# Reading a Nanobody Interface, Substitution by Substitution

The target is an invasion-associated protein from Mycobacteriaceae, possibly a single domain of it. Its binding site is mostly loops, with a glycine-rich stretch and a mix of aromatic, aliphatic and charged side chains.

Target sequence: MIRRAGSQMGVPYSWGGGSLQGPSKGVDSGANTVGFDCSGLVRYAFAGVGVLIPRFSGDQYNAGRHVPPAEAKRGDLIFYGPGGGQHVTLYLGNGQMLEASGSAGKVTVSPVRKAGMTPFVTRIIEY

Starting nanobody: QVQLQESGGGLVQAGGSLRLSCAVSGSFSSIIDTDWYRQAPGKQRELVASLHHSGSTAYADSVKGRFTITRDNAKNTVYLQMNSLKPEDTAVYYCHADVSDRRRGGAETDYWGQGTQVTVSS

Backbone model:
Amino acid sequence: MIRRAGSQMGVPYSWGGGSLQGPSKGVDSGANTVGFDCSGLVRYAFAGVGVLIPRFSGDQYNAGRHVPPAEAKRGDLIFYGPGGGQHVTLYLGNGQMLEASGSAGKVTVSPVRKAGMTPFVTRIIEY
Amino acid sequence: QVQLQESGGGLVQAGGSLRLSCAVSGSFSSIIDTDWYRQAPGKQRELVASLHHSGSTAYADSVKGRFTITRDNAKNTVYLQMNSLKPEDTAVYYCHADVSDRRRGGAETDYWGQGTQVTVSS
């Protein structure tokens, strides 16, 4: 699933965008942009391995096992804001994460940001 | 605020059909995703069907080929057509919506219906 999400590098950010099959037009501010929002990207990634997770990042936060950030490993989801409702990213290991970033306007790789992070990361797939 | 109103549940014989409805009303900008979940006694709530506003659908393996999710955009209503029902489909079915909330400047939030009971007798 990480390779599937990584194949979308450079795809525009689109509010409400992202289907299980790939980038899509969003809604509201994203209605004219084909791309992903944060939760849509990670949902697309997990669909590639046959795992269906919720669409809203706050529900994604509670869709797996809560793991301390220090124990995070490649494939865990990193969340931001109260209840994880503001943003979600895919941890790549080595302090890097893949995200559909509204501020960058696109799917990109970023250093893990600690500000606003939820107390846990979420592990959907045990390995 | 958004309100989700399910209807269409009930008692049905095995092999029968039901259509669940979920009407979405209230203050919102757009619906991003609408889903059906179910919860049987003593089991965890499971995602049954999902519909993205782009038209993309997904189904749990246990219901593929038997259940169909559709949407009437004019009515803001989502349907779950359940065919070839089995006793193991007995559960409370919940409508779930992920919406863009105008009161929060387009912030995303989700809402749940109260649930509707589906009982499939053998």
């Amino acid at each position: 699933m990480i390779r599937r999400a990584g194949s979308q590098m450079g795809v525009p950010y689109s509010w409400g965008g992202g289907s299980l099959q790939g980038p899509s037009k969003g809604v509201d501010s994203g209605a004219n942009t084909v791309g992903f929002d944060c939760s849509g990207l990670v949902r697309y990634a997990f669909a590639g391995v046959g795992v269906l997770i919720p669409r809203f990042s706050g529900d994604q936060y509670n869709a797996g096992r809560h793991v301390p950030p220090a124990e995070a490993k490649r494939g865990d989801l990193i969340f931001y804001g109260p209840g994880g409702g503001q943003h979600v990213t895919l941890y790549l290991g080595n302090g890097q994460m893949l995200e559909a970033s509204g501020s960058a306007g696109k799917v990109t790789v970023s250093p893990v940001r600690k500000a606003g992070m939820t107390p846990f990361v979420t592990r959907i797939i045990e390995y | 605020q958004v309100q989700l109103q399910e209807s269409g549940g009930g008692l049905v014989q095995a092999g029968g059909s039901l259509r669940l409805s979920c009407a979405v009303s209230g203050s919102f900008s757009s619906i991003i995703d609408t889903d059906w979940y179910r919860q049987a006694p003593g089991k965890q709530r499971e995602l049954v069907a999902s519909l993205h506003h782009s038209g993309s659908t997904a189904y749990a393996d246990s219901v593929k080929g038997r259940f169909t999710i559709t949407r009437d955009n004019a009515k803001n209503t989502v349907y779950l057509q359940m065919n070839s029902l089995k006793p193991e489909d007995t559960a409370v079915y919940y409508c779930h919506a992920d919406v863009s909330d105008r009161r929060r400047g387009g912030a995303e939030t989700d809402y749940w219906g109260q649930g509707t009971q589906v009982t499939v007798s053998s």

Numbering is sequential along each chain, rather than by an antibody scheme. All structures and binding outcomes here are computed predictions, not measurements. Each variant is built from and compared with the parent, the best design so far.

## 1. D33N

Q: Binder D33, in CDR1, forms a salt bridge with target R43 and rests against R55. Is D33N predicted to bind more strongly or more weakly than the parent?

A: More strongly, in the model, and it becomes the parent. N33 keeps the R55 contact but loses the salt bridge. Binder H53 shifts its backbone hydrogen bonds from target G16 and K25 to G26, and binder S56 meets target S19. These contacts do not clearly explain the gain.

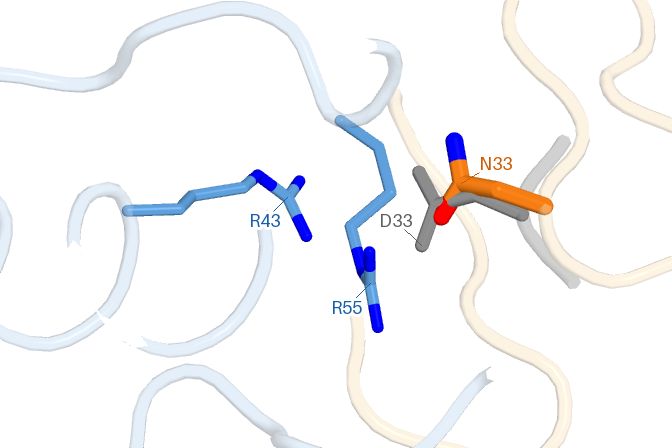
D33N with target R43 and R55, showing the old side chain in gray, the new in orange and target residues in blue. These views use one predicted model apiece and draw its polar contacts as dashes; the text counts only contacts that most of the models share.

## 2. A58G and D101Y

Q: Binder A58, in CDR2, leans on target L52, while D101, in CDR3, has no steady partner. Is predicted binding preserved with A58G and D101Y?

A: Preserved and improved, the model says, so both carry forward. G58 only grazes target L20 and L52, and Y101 finds no lasting contact. Binder H53 and S56 add hydrogen bonds to the target backbone at K25 and L20. CDR2 may settle more closely, but neither substitution can be credited alone.

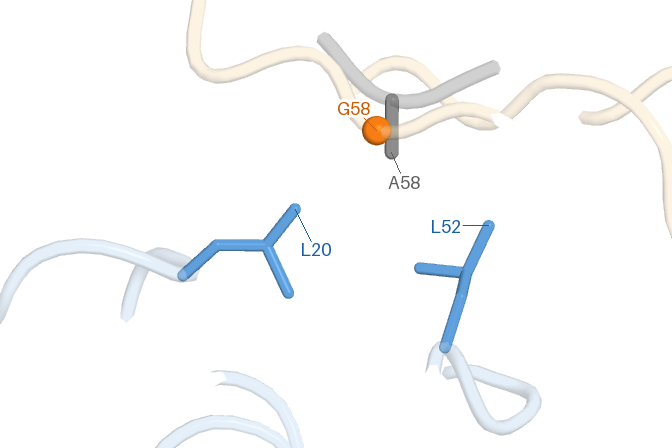
A58G with target L20 and L52.

## 3. S50Y and S56H

Q: In CDR2, binder S50 hydrogen-bonds to target R43 and touches L52, while S56 engages target S19, L20 and Q21. Is predicted binding worse after S50Y and S56H?

A: Yes, it is predicted to be far worse, and the parent stays. No reliable pose emerges. Rings may crowd the space these serines occupy, though either could be responsible.

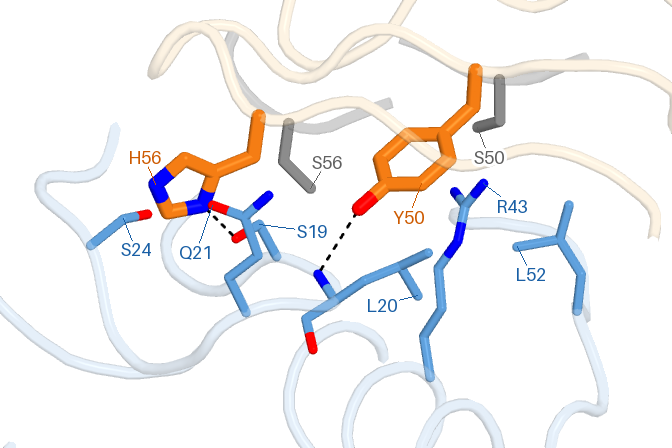
S50Y and S56H with target S19, L20, Q21, S24, R43 and L52.

## 4. I32P

Q: Binder I32, in CDR1, nestles against target G16, V27 and R55. What verdict describes the predicted binding consequence of I32P?

A: Decline, and a large one, so the parent stands. The model cannot place this variant with confidence. Proline restricts the backbone and lacks isoleucine's reach, so it probably spoils the loop's shape, its packing or both.

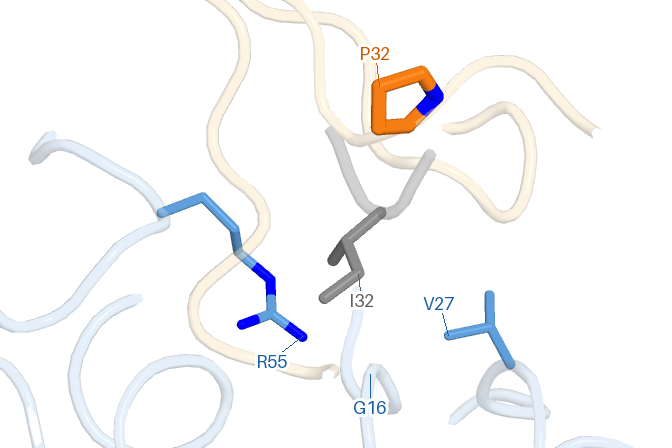
I32P laid onto the parent's pose, with target G16, V27 and R55.

## 5. S29R and I32P

Q: Binder S29, also in CDR1, only brushes target D28. With S29R added to I32P, is the variant predicted to bind more strongly than the parent?

A: No, far more weakly in the model, and both are dropped. The pose is again uncertain. Arginine could in principle pair with D28, but it does not rescue the proline, and its own effect remains unknown.

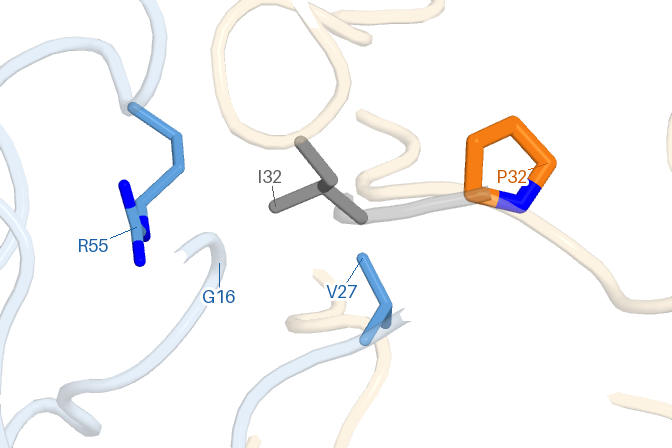
I32P in the double variant, laid onto the parent's pose, with target G16, V27 and R55.

## 6. G58L and S100R

Q: Binder G58 lies at the edge of target L20 and L52, and S100, in CDR3, hydrogen-bonds to target W15 and D28. Do G58L and S100R give a stronger or weaker predicted binder?

A: A much weaker predicted binder, with no dependable pose, so the parent remains. Both substitutions add considerable bulk, and either might obstruct a close approach.

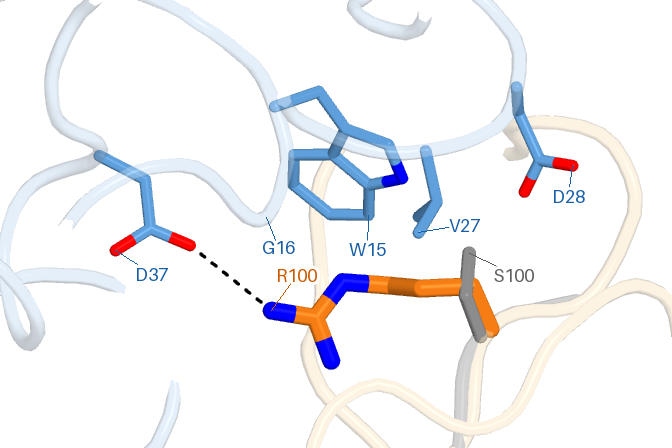
S100R with target W15, G16, V27, D28 and D37.

## 7. H53Q

Q: Binder H53, in CDR2, hydrogen-bonds to the target backbone at G16, K25 and G26, and lies against G26 and V27. Does H53Q preserve predicted binding?

A: Yes, it is essentially preserved in the model, and the parent is kept. Q53 retains the G16 and K25 bonds and the V27 contact. It loses G26, and binder I32 slips off target V27. The amide apparently covers enough of histidine's hydrogen bonding.

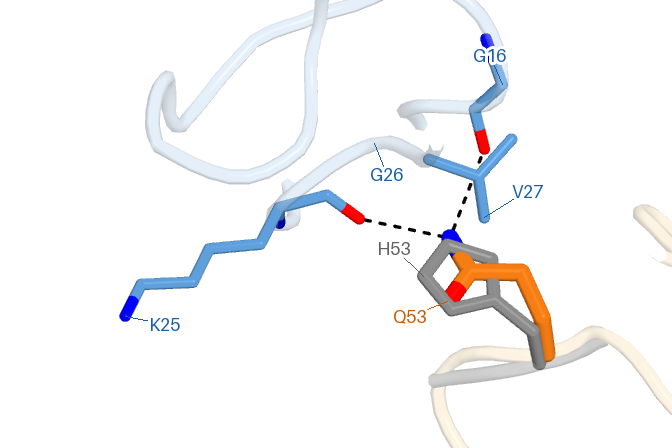
H53Q with target G16, K25, G26 and V27.

## 8. H52F and R104N

Q: Binder H52, in CDR2, hydrogen-bonds to the target backbone at G16 and G18, and both bonds to and rests on R55. Binder R104, in CDR3, has no regular contact. Do H52F and R104N worsen predicted binding?

A: Yes, severely, and the parent is unchanged. No trustworthy pose is found. Phenylalanine cannot make histidine's hydrogen bonds, which makes H52F the likelier cause, although the pair does not prove it.

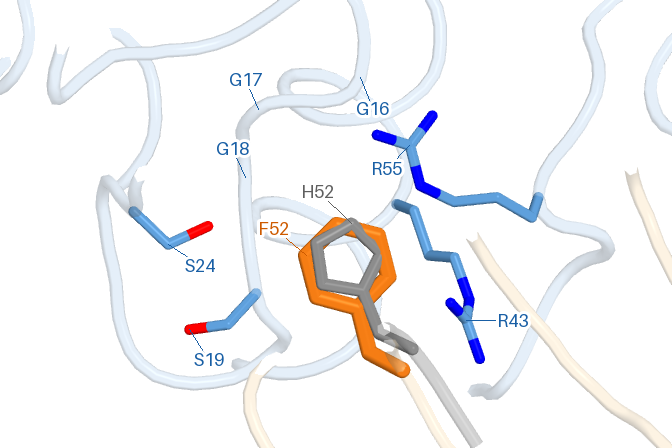
H52F with target G16, G17, G18, S19, S24, R43 and R55.

## 9. S100T

Q: The hydroxyl-bearing binder residue S100 bonds to target W15 and D28. What is the predicted effect of S100T on binding?

A: None, to a close approximation, so serine stays. T100 keeps the D28 bond and packs against W15 instead of bonding to it. There seems to be room for an extra methyl group.

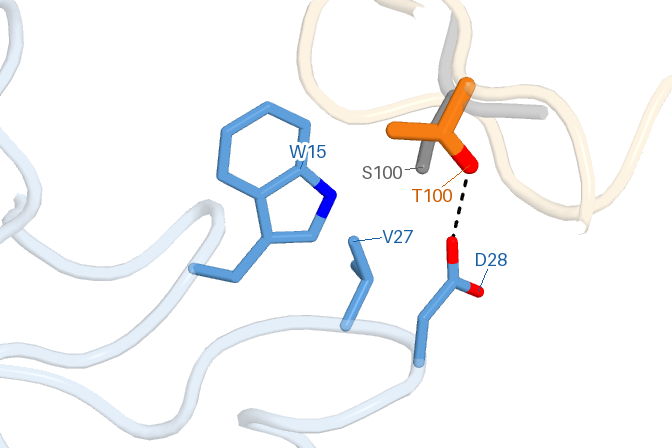
S100T with target W15, V27 and D28.

## 10. R103K

Q: Binder R103, in CDR3, touches target S29. Is R103K a stronger predicted binder than the parent?

A: No, the two are predicted to be equivalent, and the parent is retained. K103 keeps the positive charge but has no steady partner, suggesting that the lost contact matters little.

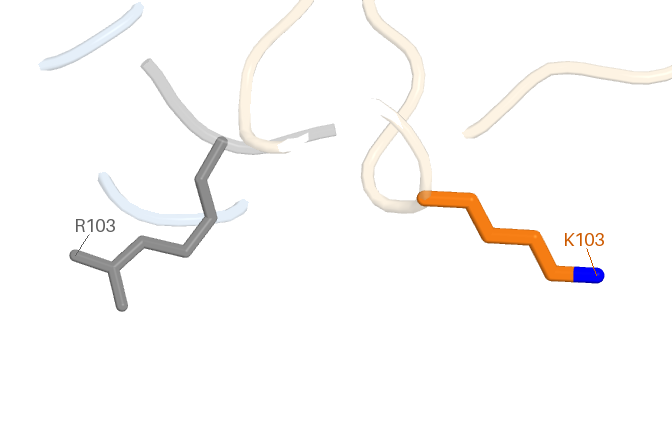
R103K, with the parent laid onto the new pose and no target residue close enough to draw.

## 11. S50E and R103N

Q: Binder S50 contacts target R43 and L52, and binder R103 meets target S29. Do S50E and R103N strengthen or weaken predicted binding?

A: They greatly weaken it in the model, and neither is kept. E50 forms a salt bridge with target R43 and touches L20, while N103 touches target D28 and S29. However, binder H52 loses its bond to target R55, and S56 its bond to L20. As with tyrosine, a larger residue at 50 may disturb CDR2, but neither variant isolates that position.

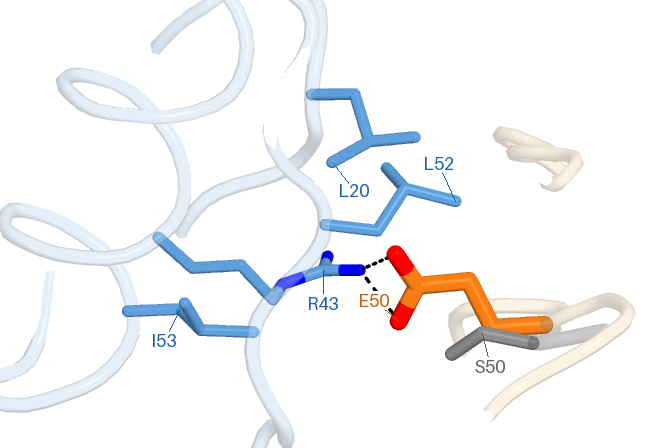
S50E with target L20, R43, L52 and I53.

## 12. D98Y and E108R

Q: In CDR3, binder D98 lies against target F56, while E108 touches target W15 and F56 near the like-charged D37. Is predicted binding preserved with D98Y and E108R?

A: Preserved and improved, by prediction, and this becomes the parent. Y98 packs against target R55 and F56, R108 has no persistent contact, and binder I32 gains target W15. An aromatic ring plausibly suits these flat side chains, and removing E108 may relieve repulsion. Their contributions cannot be separated.

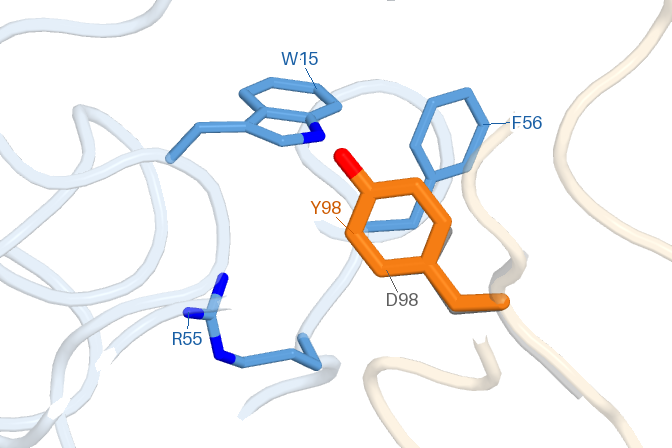
D98Y with target W15, R55 and F56.

## 13. H52Q

Q: Binder H52 still links target G16, G18 and R55. Is the nanobody predicted to bind worse after H52Q?

A: Yes, it is expected to bind worse, so histidine stays. Q52 keeps the G18 bond, but exchanges target G16 and R55 for S19 and R43. Binder S56 also loses target S19 and L20. Taken with H52F, this suggests a need for both a ring and hydrogen-bonding atoms.

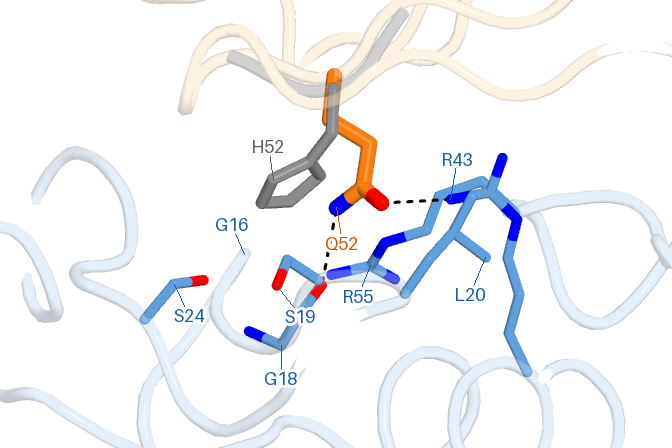
H52Q with target G16, G18, S19, L20, S24, R43 and R55.

## 14. I31D and S54F

Q: Binder I31, in CDR1, skims target V27, and S54, in CDR2, skims target S19 and S24. What verdict sums up predicted binding after I31D and S54F?

A: Decline, a steep one, and the parent holds. The pose is unresolved, and the slight original contacts do not explain the loss. A new charge or a bulky ring might disrupt the neighboring loops.

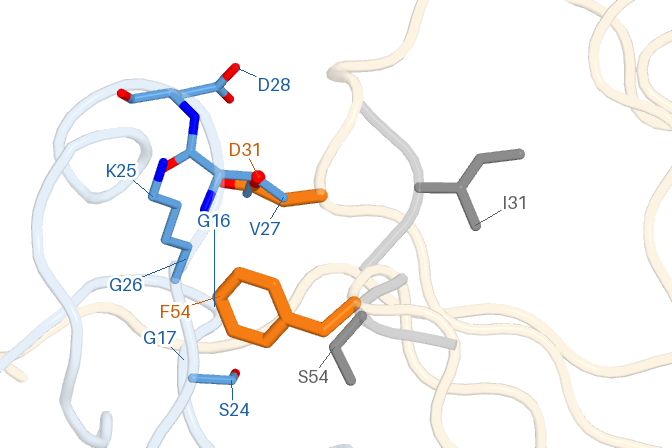
I31D and S54F laid onto the parent's pose, with target G16, G17 and S24 through D28.

## 15. S56I and Y101F

Q: Binder S56 touches target S19 and hydrogen-bonds to Q21 and the L20 backbone, while binder Y101 hardly reaches target D28. Do S56I and Y101F make a stronger predicted binder?

A: No, an equivalent one in the model, so the parent stays. I56 packs against S19 and Q21 without hydrogen bonds, F101 remains marginal, and binder H53 trades its bond to target G26 for G16. Packing may compensate for the lost bonds at 56.

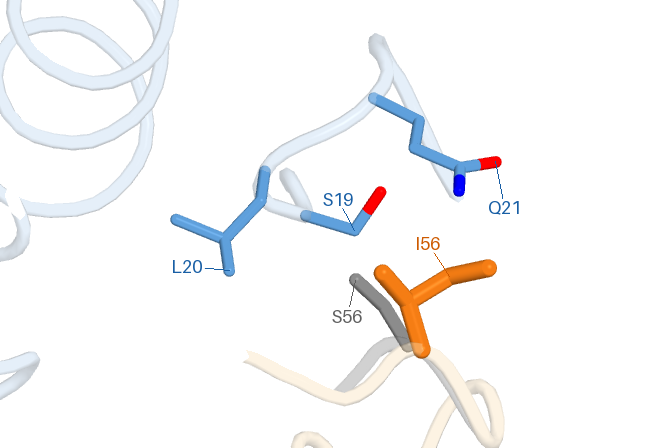
S56I with target S19, L20 and Q21.

## What the target asks of a binder

The best design is variant 12, carrying D33N, A58G, D98Y, D101Y and E108R. It has a confidently modelled interface and is predicted to bind far better than the start.

Final sequence: QVQLQESGGGLVQAGGSLRLSCAVSGSFSSIINTDWYRQAPGKQRELVASLHHSGSTGYADSVKGRFTITRDNAKNTVYLQMNSLKPEDTAVYYCHAYVSYRRRGGARTDYWGQGTQVTVSS

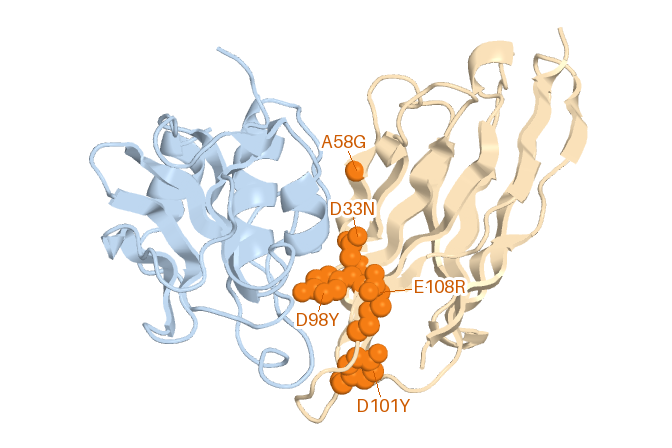
The final complex, with the target pale blue, the binder pale orange and side chains changed from the start as orange spheres.

In CDR1, the predictions favor isoleucine at binder position 32, packed against target W15, G16, V27 and R55, and neutral asparagine over aspartate at 33. Binder S29 and S30 supply hydrogen bonds to target D28.

In CDR2, they favor histidine at 52, bonding to target R55 and the glycine-rich backbone. Position 53 accepts histidine or glutamine, and 56 serine or isoleucine. Small residues at 50 and 58 appear preferable, though that evidence comes from paired substitutions.

In CDR3, they favor a small hydroxyl side chain at 100, facing target W15 and D28, and tyrosine at 98 together with arginine at 108. Binder H96 bonds to target D59, and framework L47 packs against target L52 and I53, though neither is varied here.

The predictions argue against proline at 32, replacing H52 with glutamine or phenylalanine, and combining I31D with S54F. They also caution against chasing a salt bridge to target R43, since losing one accompanies a predicted gain and adding one accompanies a large predicted loss.